Interviewer: The surface this minibinder covers is a patch of strands and loops on a DUF1036 domain-containing protein from Arenimonas.

The target sequence is: MKHMTTRAALAALVLAVAPAAVGQDWEDEWEEEATANQPSTIQLKVCNRSSHDALVAVSYIPVGEKRFYNRGWFRVDAGDCNNIVETINSNFYFYADADGSDLYWGGSHTLCVEYPGPYNFYSTNANTCGSGQETRGFQPASMDEYGTFTWNLDP

The starting binder is: QEEEIVIVSFLFDRKNKKLVSSYLYDENGNLIPMLTAESEYDEEKKKFIVKFYDLDGELSLEFEIQ

Structure prediction before any mutation:
Amino acid sequence: MKHMTTRAALAALVLAVAPAAVGQDWEDEWEEEATANQPSTIQLKVCNRSSHDALVAVSYIPVGEKRFYNRGWFRVDAGDCNNIVETINSNFYFYADADGSDLYWGGSHTLCVEYPGPYNFYSTNANTCGSGQETRGFQPASMDEYGTFTWNLDP
Amino acid sequence: QEEEIVIVSFLFDRKNKKLVSSYLYDENGNLIPMLTAESEYDEEKKKFIVKFYDLDGELSLEFEIQ
Repeated sequence: MKHMTTRAALAALVLAVAPAAVGQDWEDEWEEEATANQPSTIQLKVCNRSSHDALVAVSYIPVGEKRFYNRGWFRVDAGDCNNIVETINSNFYFYADADGSDLYWGGSHTLCVEYPGPYNFYSTNANTCGSGQETRGFQPASMDEYGTFTWNLDP
Repeated sequence: QEEEIVIVSFLFDRKNKKLVSSYLYDENGNLIPMLTAESEYDEEKKKFIVKFYDLDGELSLEFEIQ
């Protein structure tokens, strides 16, 4: 049985905002380098398709850095889509609380969060959360190409 | 054809220790048909165990979620 889950959001959101649509119109015809308007990062995006306002936490490697950075909380109102952060690393993690309730969107990757926030801190090799932090299961996600990764919060 | 799971959206109720909803998506963003999603809360591990069964009733996927 498979215990590891790899995810990539392939929703229409990738198609709608991919810079490739803007800058790729000449590449295929003459093998020329087509770096203009090509995405150079992974844009992390959250679309809240639920009836709850969401508070999102993310763990990612910032562009130009080498360590995972943990940030919360990004508000994504019910029905909205928001760009959150960018990375060039193919692996990242999401968590969300449904504000005003005991509901949450989560996964199998344990990380530390802080309430009420805001918070931001680099990951360490410590196995436990510090004083004033709580443990939450984050959803692992990955994307092997630059572009937009969308995490959906479904009802 | 065998699709890789690329997107999971699990909604949990922390107070009642229940899985509220689950969605699995393939690499193209299409919803993967699900037969049965069953969950239990493991008090010893303090984690949800979420299991998916295929059309034949065989265990297909299992997740441990805090």

How do they meet?

Designer: The binder's first strand pairs with the target backbone, with its second and fifth strands reaching nearby residues. All structures and binding effects here are computed, not measured, and may be mistaken. Each round is compared with the parent sequence, meaning the best design so far.

Interviewer: Do R14Y, E27A and E62F compromise binding relative to the starting sequence?

Designer: Yes, severely, according to the prediction. In a binder loop, Arg14 hydrogen-bonds to target Tyr95 and rests against Arg136. Tyrosine keeps the backbone bond to target Asp102 but loses those contacts, and the binder shifts. Binder Ala27 only grazes the target and Phe62 makes no lasting contact, so losing arginine is the likeliest cause.

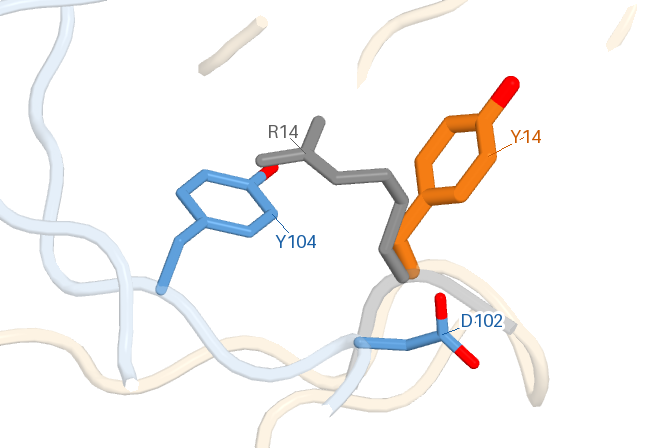
R14Y near target Asp102 and Tyr104, with the old binder laid onto the new pose, the old side chain gray, the new one orange and target residues blue. Throughout, dashed lines are the polar contacts of just the one model drawn; a bond that most other predictions lack is treated as absent in the text.

Interviewer: True or false: relative to the parent sequence, V6I, V8A and Q66E would favor binding.

Designer: False; predicted binding is about the same. The pose shifts, and in the binder's first strand Ile6 brushes the target while Ala8 gains a backbone hydrogen bond to target Trp151. At the binder's end, Glu66 keeps glutamine's hydrogen bond to target Thr110 and adds another to Thr135, yet the set brings no net benefit.

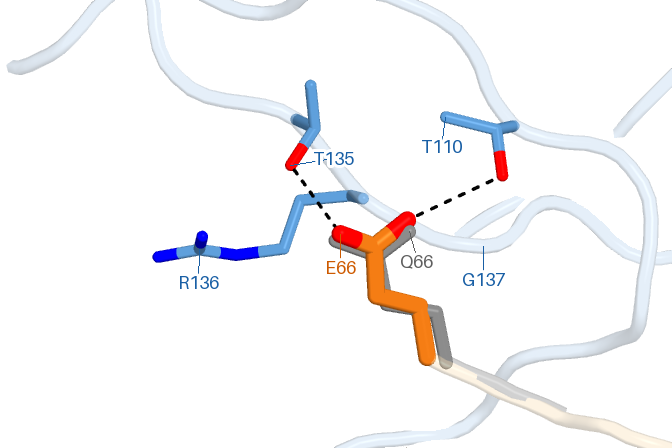
Q66E beside target Thr110, Thr135, Arg136 and Gly137.

Interviewer: Does the V8I, F10L and F12I variant outperform the parent sequence?

Designer: Yes, it is predicted to bind better, and it becomes the parent. Binder Ile8 lies against target Gln139 and bonds through its backbone to Trp151, residues valine only skims. Binder Leu10 and Ile12 preserve the strand pairing with target Gly106 and Tyr104. Branched aliphatic side chains may fit this strand better, though no single mutation can take the credit.

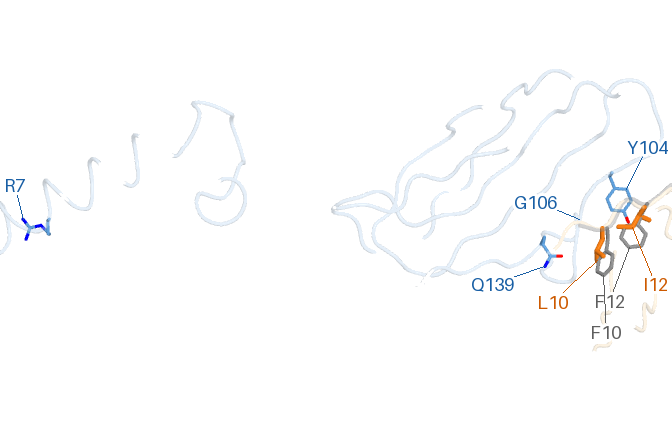
F12I and F10L with target Tyr104, Gly106 and Gln139.

Interviewer: Do S9V, R14Y and I65L compromise binding?

Designer: Yes, predicted binding falls sharply, and no reliable complex emerges. In the parent, Ser9 hydrogen-bonds to the backbone of target Asn152 and Asp154, and Ile65 sits against target Gly107. Valine lacks serine's hydroxyl and binder Arg14 is gone too, so lost polar contacts are a plausible explanation.

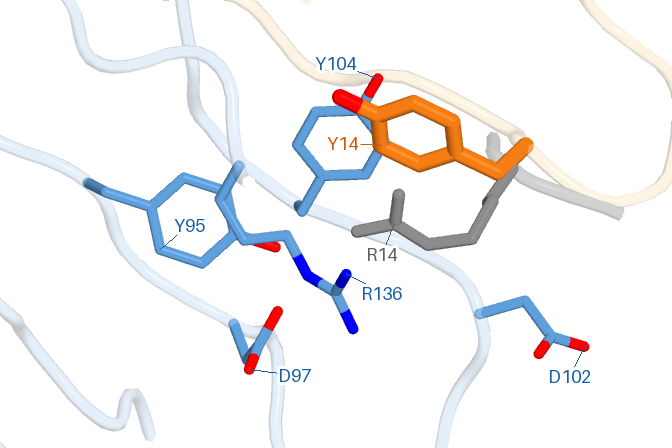
R14Y laid onto the earlier design's pose, near target Tyr95, Asp97 and Arg136.

Interviewer: True or false: L11I, R14W and I65S would favor binding.

Designer: False; they are expected to disfavor it greatly, and the binder's placement becomes uncertain. The parent's Leu11 nestles among target Leu103, Tyr104, Trp105 and Pro155. Isoleucine branches closer to the backbone and may fit that hydrophobic patch poorly, but replacing binder Arg14 or Ile65 could also be responsible.

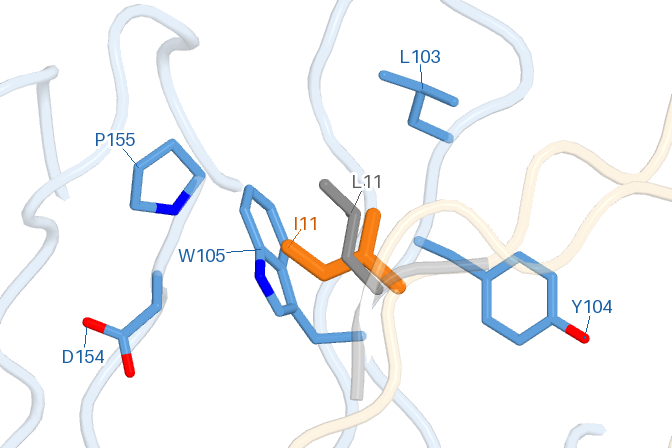
L11I laid onto the earlier design's pose, among target Leu103, Tyr104, Trp105 and Pro155.

Interviewer: Does the R14I and Y25I variant outperform the parent?

Designer: No, it is predicted to underperform badly, with no dependable docking arrangement. On the parent's second strand, Tyr25 hydrogen-bonds to target Arg49 and Asp154. An isoleucine side chain can replace neither those bonds nor the one from binder Arg14 to target Tyr95, which may explain the loss.

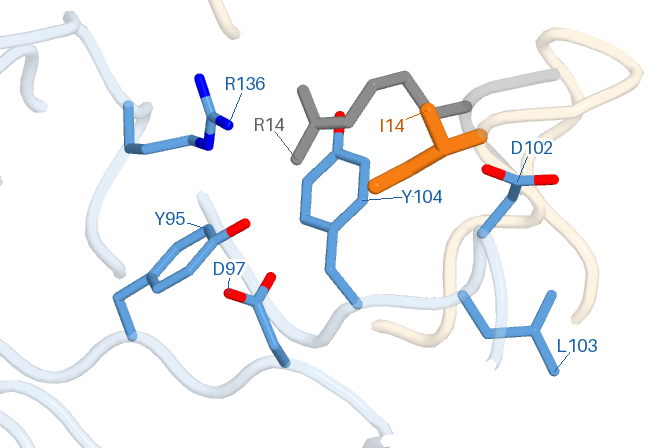
R14I laid onto the earlier design's pose, near target Tyr95, Asp102 and Tyr104.

Interviewer: Do S21D and Q66R compromise binding?

Designer: Yes, the predicted loss is large. Binder Ser21, on the second strand, hydrogen-bonds to the backbone of target Pro155; aspartate, normally unable to donate such a bond, loses it. Binder Arg66 gives up the bond to target Thr110, and first-strand contacts with target Gln139, Trp151 and Asn152 disappear. A new salt bridge from binder Arg14 to target Asp97 evidently cannot compensate.

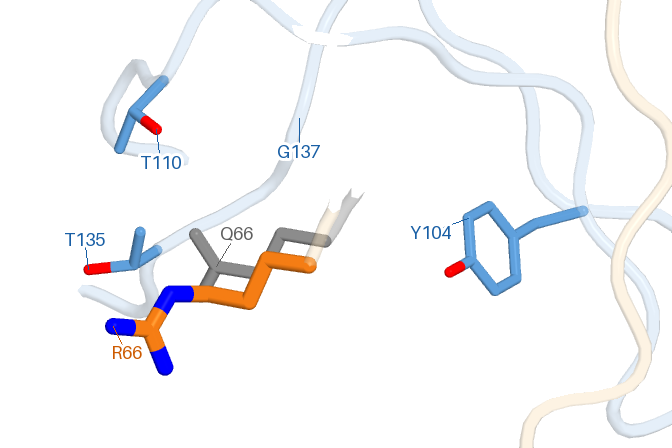
Q66R beside target Tyr104, Thr110 and Thr135.

Interviewer: True or false: K47Y and I65S would favor binding.

Designer: False; modelled binding is weaker. Binder position 47, on the fourth strand, has no stable target contact either way, and Ser65 on the fifth still meets target Gly107 as isoleucine does. The contacts do not explain this result.

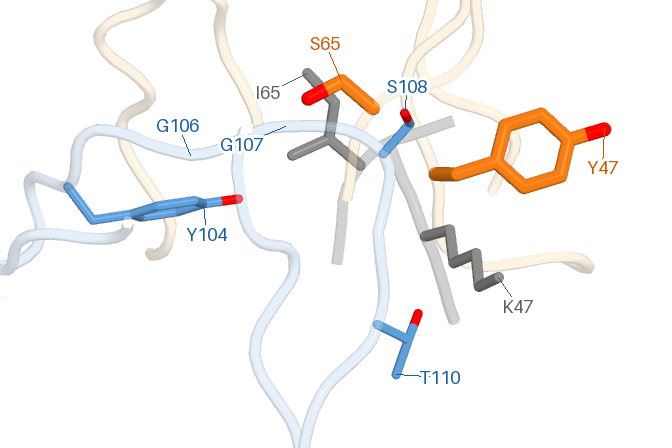
I65S and K47Y with target Gly106, Gly107 and Ser108.

Interviewer: Does the Y25F and Q66A variant outperform the parent sequence?

Designer: No, it is predicted to underperform. Without its hydroxyl, binder residue 25 merely brushes target Arg49 and Asp154. Binder Ala66 retains a backbone bond to target Tyr104 but loses the bonds to Thr110 and Thr135. Both mutations remove polar contacts, so either could be costly.

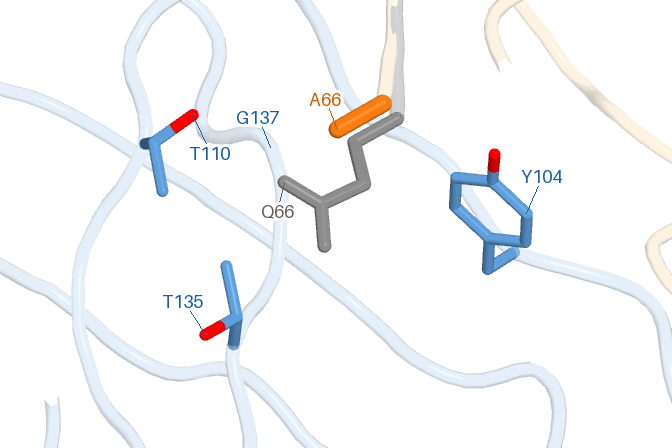
Q66A beside target Tyr104, Thr110 and Thr135.

Interviewer: Do L10N and R14Y compromise binding?

Designer: Yes, heavily, in the prediction. Binder Asn10 adds hydrogen bonds to target Gly106 and Gln139, but binder Tyr14 loses arginine's contacts with target Tyr95 and Arg136, and binder Ser9 lets go of the target backbone at Asp154. New hydrogen bonds must repay the cost of shedding water, so the gains may be worth little.

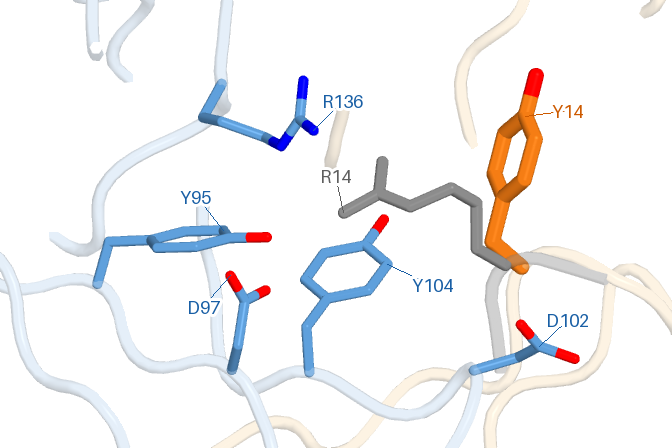
R14Y among target Tyr95, Asp97, Tyr104 and Arg136.

Interviewer: True or false: F48L and S60A would favor binding.

Designer: True; predicted binding improves, and both mutations join the parent sequence. On the binder's fourth strand, Leu48 drops phenylalanine's faint contact with target Tyr104, while position 60 on the fifth stays out of the interface. Binder Arg14 gains a salt bridge with target Asp97. Altered packing within the binder might help present the interface, but that is an inference.

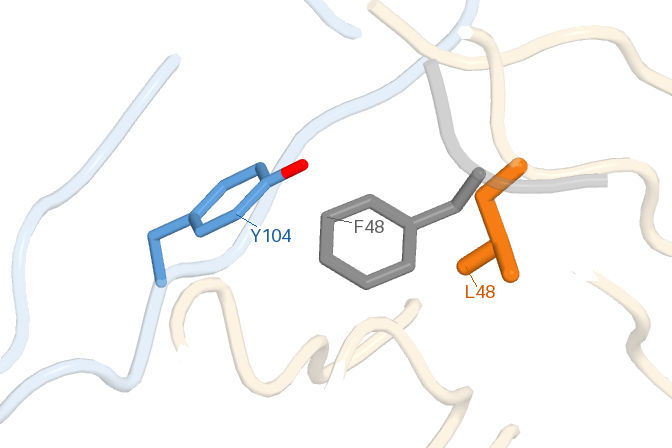
F48L with target Tyr104.

Interviewer: Does the Q1E, I5D and I12F variant outperform that new parent?

Designer: No, its computed binding is weaker. Binder Glu1 makes no lasting contact, but Asp5, in a binder loop, approaches target Asp144, and the like charges may repel. Binder Phe12 keeps the strand pairing and adds contact with target Gly106, while binder Gln66 loses its backbone bond to target Tyr104. These effects cannot be separated.

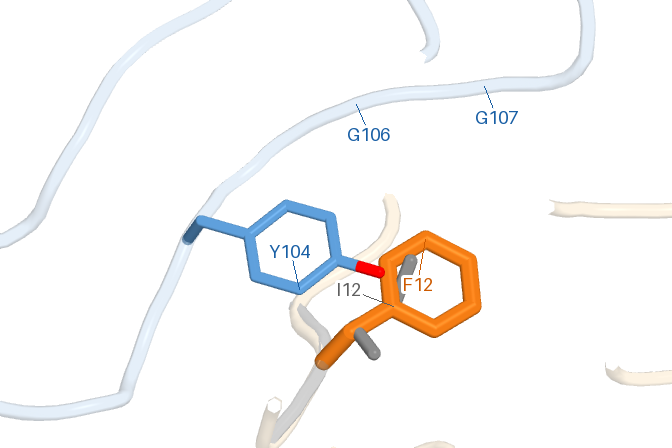
I12F beside target Tyr104, Gly106 and Gly107.

Interviewer: Do V6F, L10Y and L11S compromise binding?

Designer: Yes, predicted binding is far poorer, and the complex is too uncertain to read contacts from. All lie in the binder's first strand. Small, polar serine probably cannot replace leucine against target Leu103, Trp105 and Pro155, although the added aromatic bulk could also interfere.

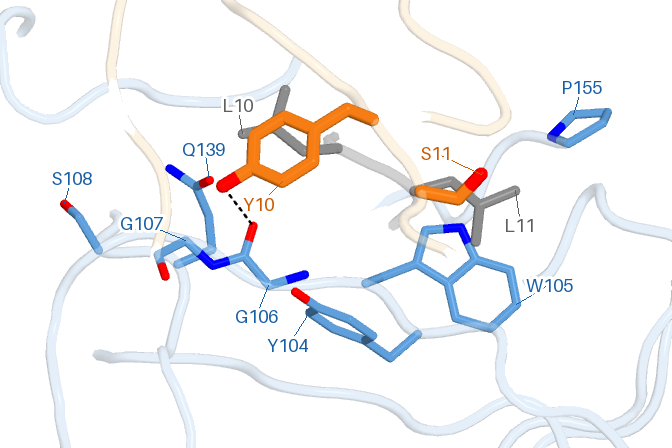
L10Y and L11S with target Tyr104, Trp105, Gln139 and Pro155.

Interviewer: True or false: E4R, L10F and E27K would favor binding.

Designer: False; binding is expected to be essentially unaffected. The charge reversals fall in binder loops that do not engage the target. Binder Phe10 makes the same backbone bond to target Gly106 as leucine, suggesting that either side chain serves here.

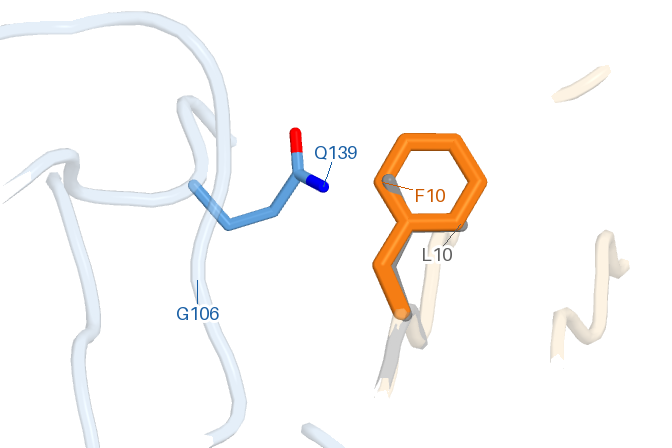
L10F beside target Gly106 and Gln139.

Interviewer: Does the L11M, R14M and Y25F variant outperform the parent?

Designer: No, it is predicted to fall far short. Binder Met11 still touches target Leu103 and Trp105 but loses Tyr104 and Pro155. Binder Met14 preserves arginine's packing without its bonds to target Tyr95 and Asp97, hinting that a long side chain is not enough. Binder Phe25 also forfeits the hydrogen bond to target Asp154.

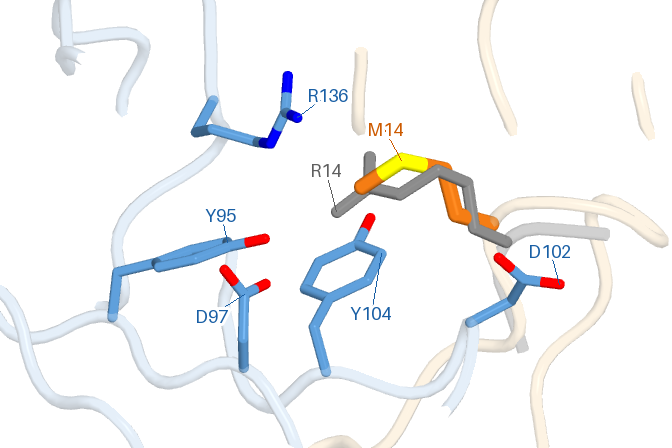
R14M among target Tyr95, Asp97, Tyr104 and Arg136.

Interviewer: Do E27Q and G29D compromise binding?

Designer: No, predicted binding roughly matches the parent, which stays in place. In a binder loop, Gln27 remains unengaged, while Asp29 gains a salt bridge with target Arg49 and a hydrogen bond to Asn152. Competition from water may leave such contacts with little net value.

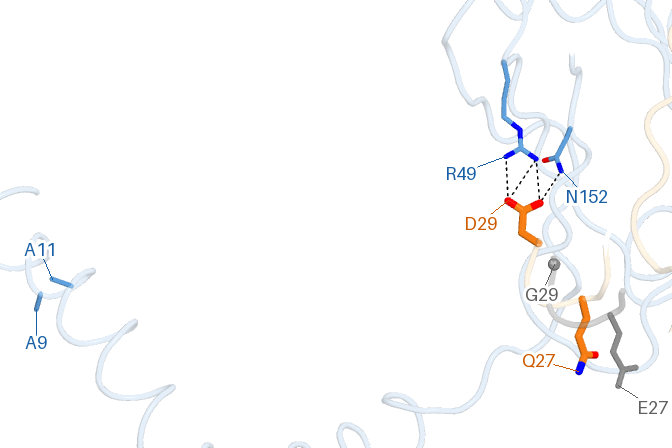
G29D and E27Q with target Arg49 and Asn152.

Interviewer: True or false: V6N, R14F and E27R would favor binding.

Designer: False; they are predicted to disfavor it. Binder Asn6 only skims target Ser142 and Phe149, and binder Arg27 finds no regular partner. Binder Phe14 keeps the backbone bond to target Asp102 and contact with Tyr104, but its ring cannot reproduce the polar bonds to Tyr95 and Asp97, probably the main cost.

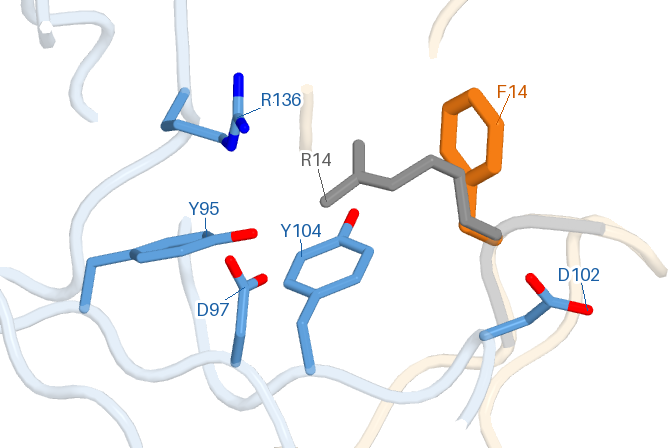
R14F among target Tyr95, Asp97, Asp102 and Tyr104.

Interviewer: Does the S9G, I12Q and K15I variant outperform the parent sequence?

Designer: No, modelled binding is much weaker. Binder Gly9 loses serine's bonds to target Asn152 and Asp154, neighboring binder Ile8 releases target Gln139 and Trp151, and the pose shifts. Binder Gln12 adds hydrogen bonds to target Tyr104 and Gly106, and binder Ile15 keeps lysine's contact with target Asp102. Flexible glycine may loosen the strand more than those additions can offset.

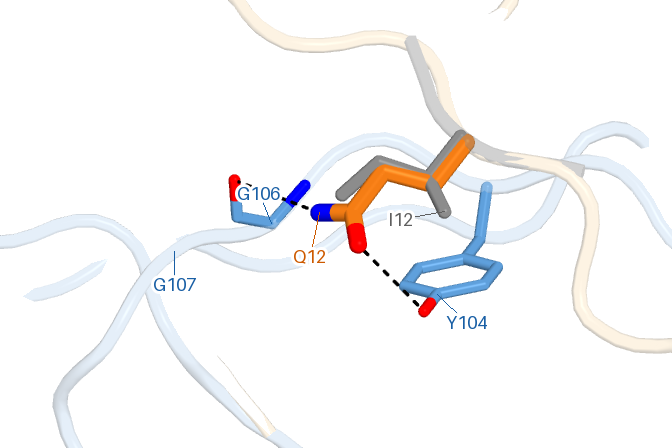
I12Q beside target Tyr104, Gly106 and Gly107.

Interviewer: Which design comes out best overall?

Designer: The one carrying V8I, F10L, F12I, F48L and S60A. It is predicted to bind far better than the start, with a confidently modelled interface.

Its sequence is: QEEEIVIISLLIDRKNKKLVSSYLYDENGNLIPMLTAESEYDEEKKKLIVKFYDLDGELALEFEIQ

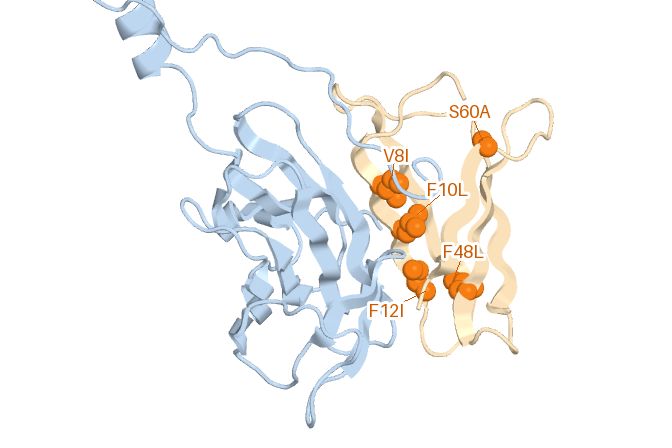
The whole final complex, with the target pale blue, the binder pale orange and side chains that differ from the start as orange spheres.

Interviewer: What does this target want from a binder?

Designer: The predictions favor a strand that pairs with the target backbone at Tyr104 and Gly106. Along it, they favor binder Ile8 against target Gln139, a small hydroxyl at binder position 9 for target Asn152 and Asp154, and binder Leu11 in the patch around target Leu103 and Trp105. Binder position 10 accepts leucine or phenylalanine, and the best design has isoleucine at 12.

Just beyond the strand, they favor binder Arg14, whose long, charged side chain reaches target Tyr95 and Asp97 despite the like charge of Arg136 nearby. Every variant replacing it fares worse. On the flanks, they favor hydroxyls at binder Ser21 and Tyr25, and glutamine or perhaps glutamate at 66 for target Thr110. Binder Leu48 and Ala60 appear to help as a pair without steady target contact.

They argue against stripping those polar groups, replacing binder Leu11 or Ile65, or placing an acid near target Asp144 or Pro155. Because the mutations come in groups, each preference is an inference, but keeping the established contacts appears to matter more than adding new hydrogen bonds.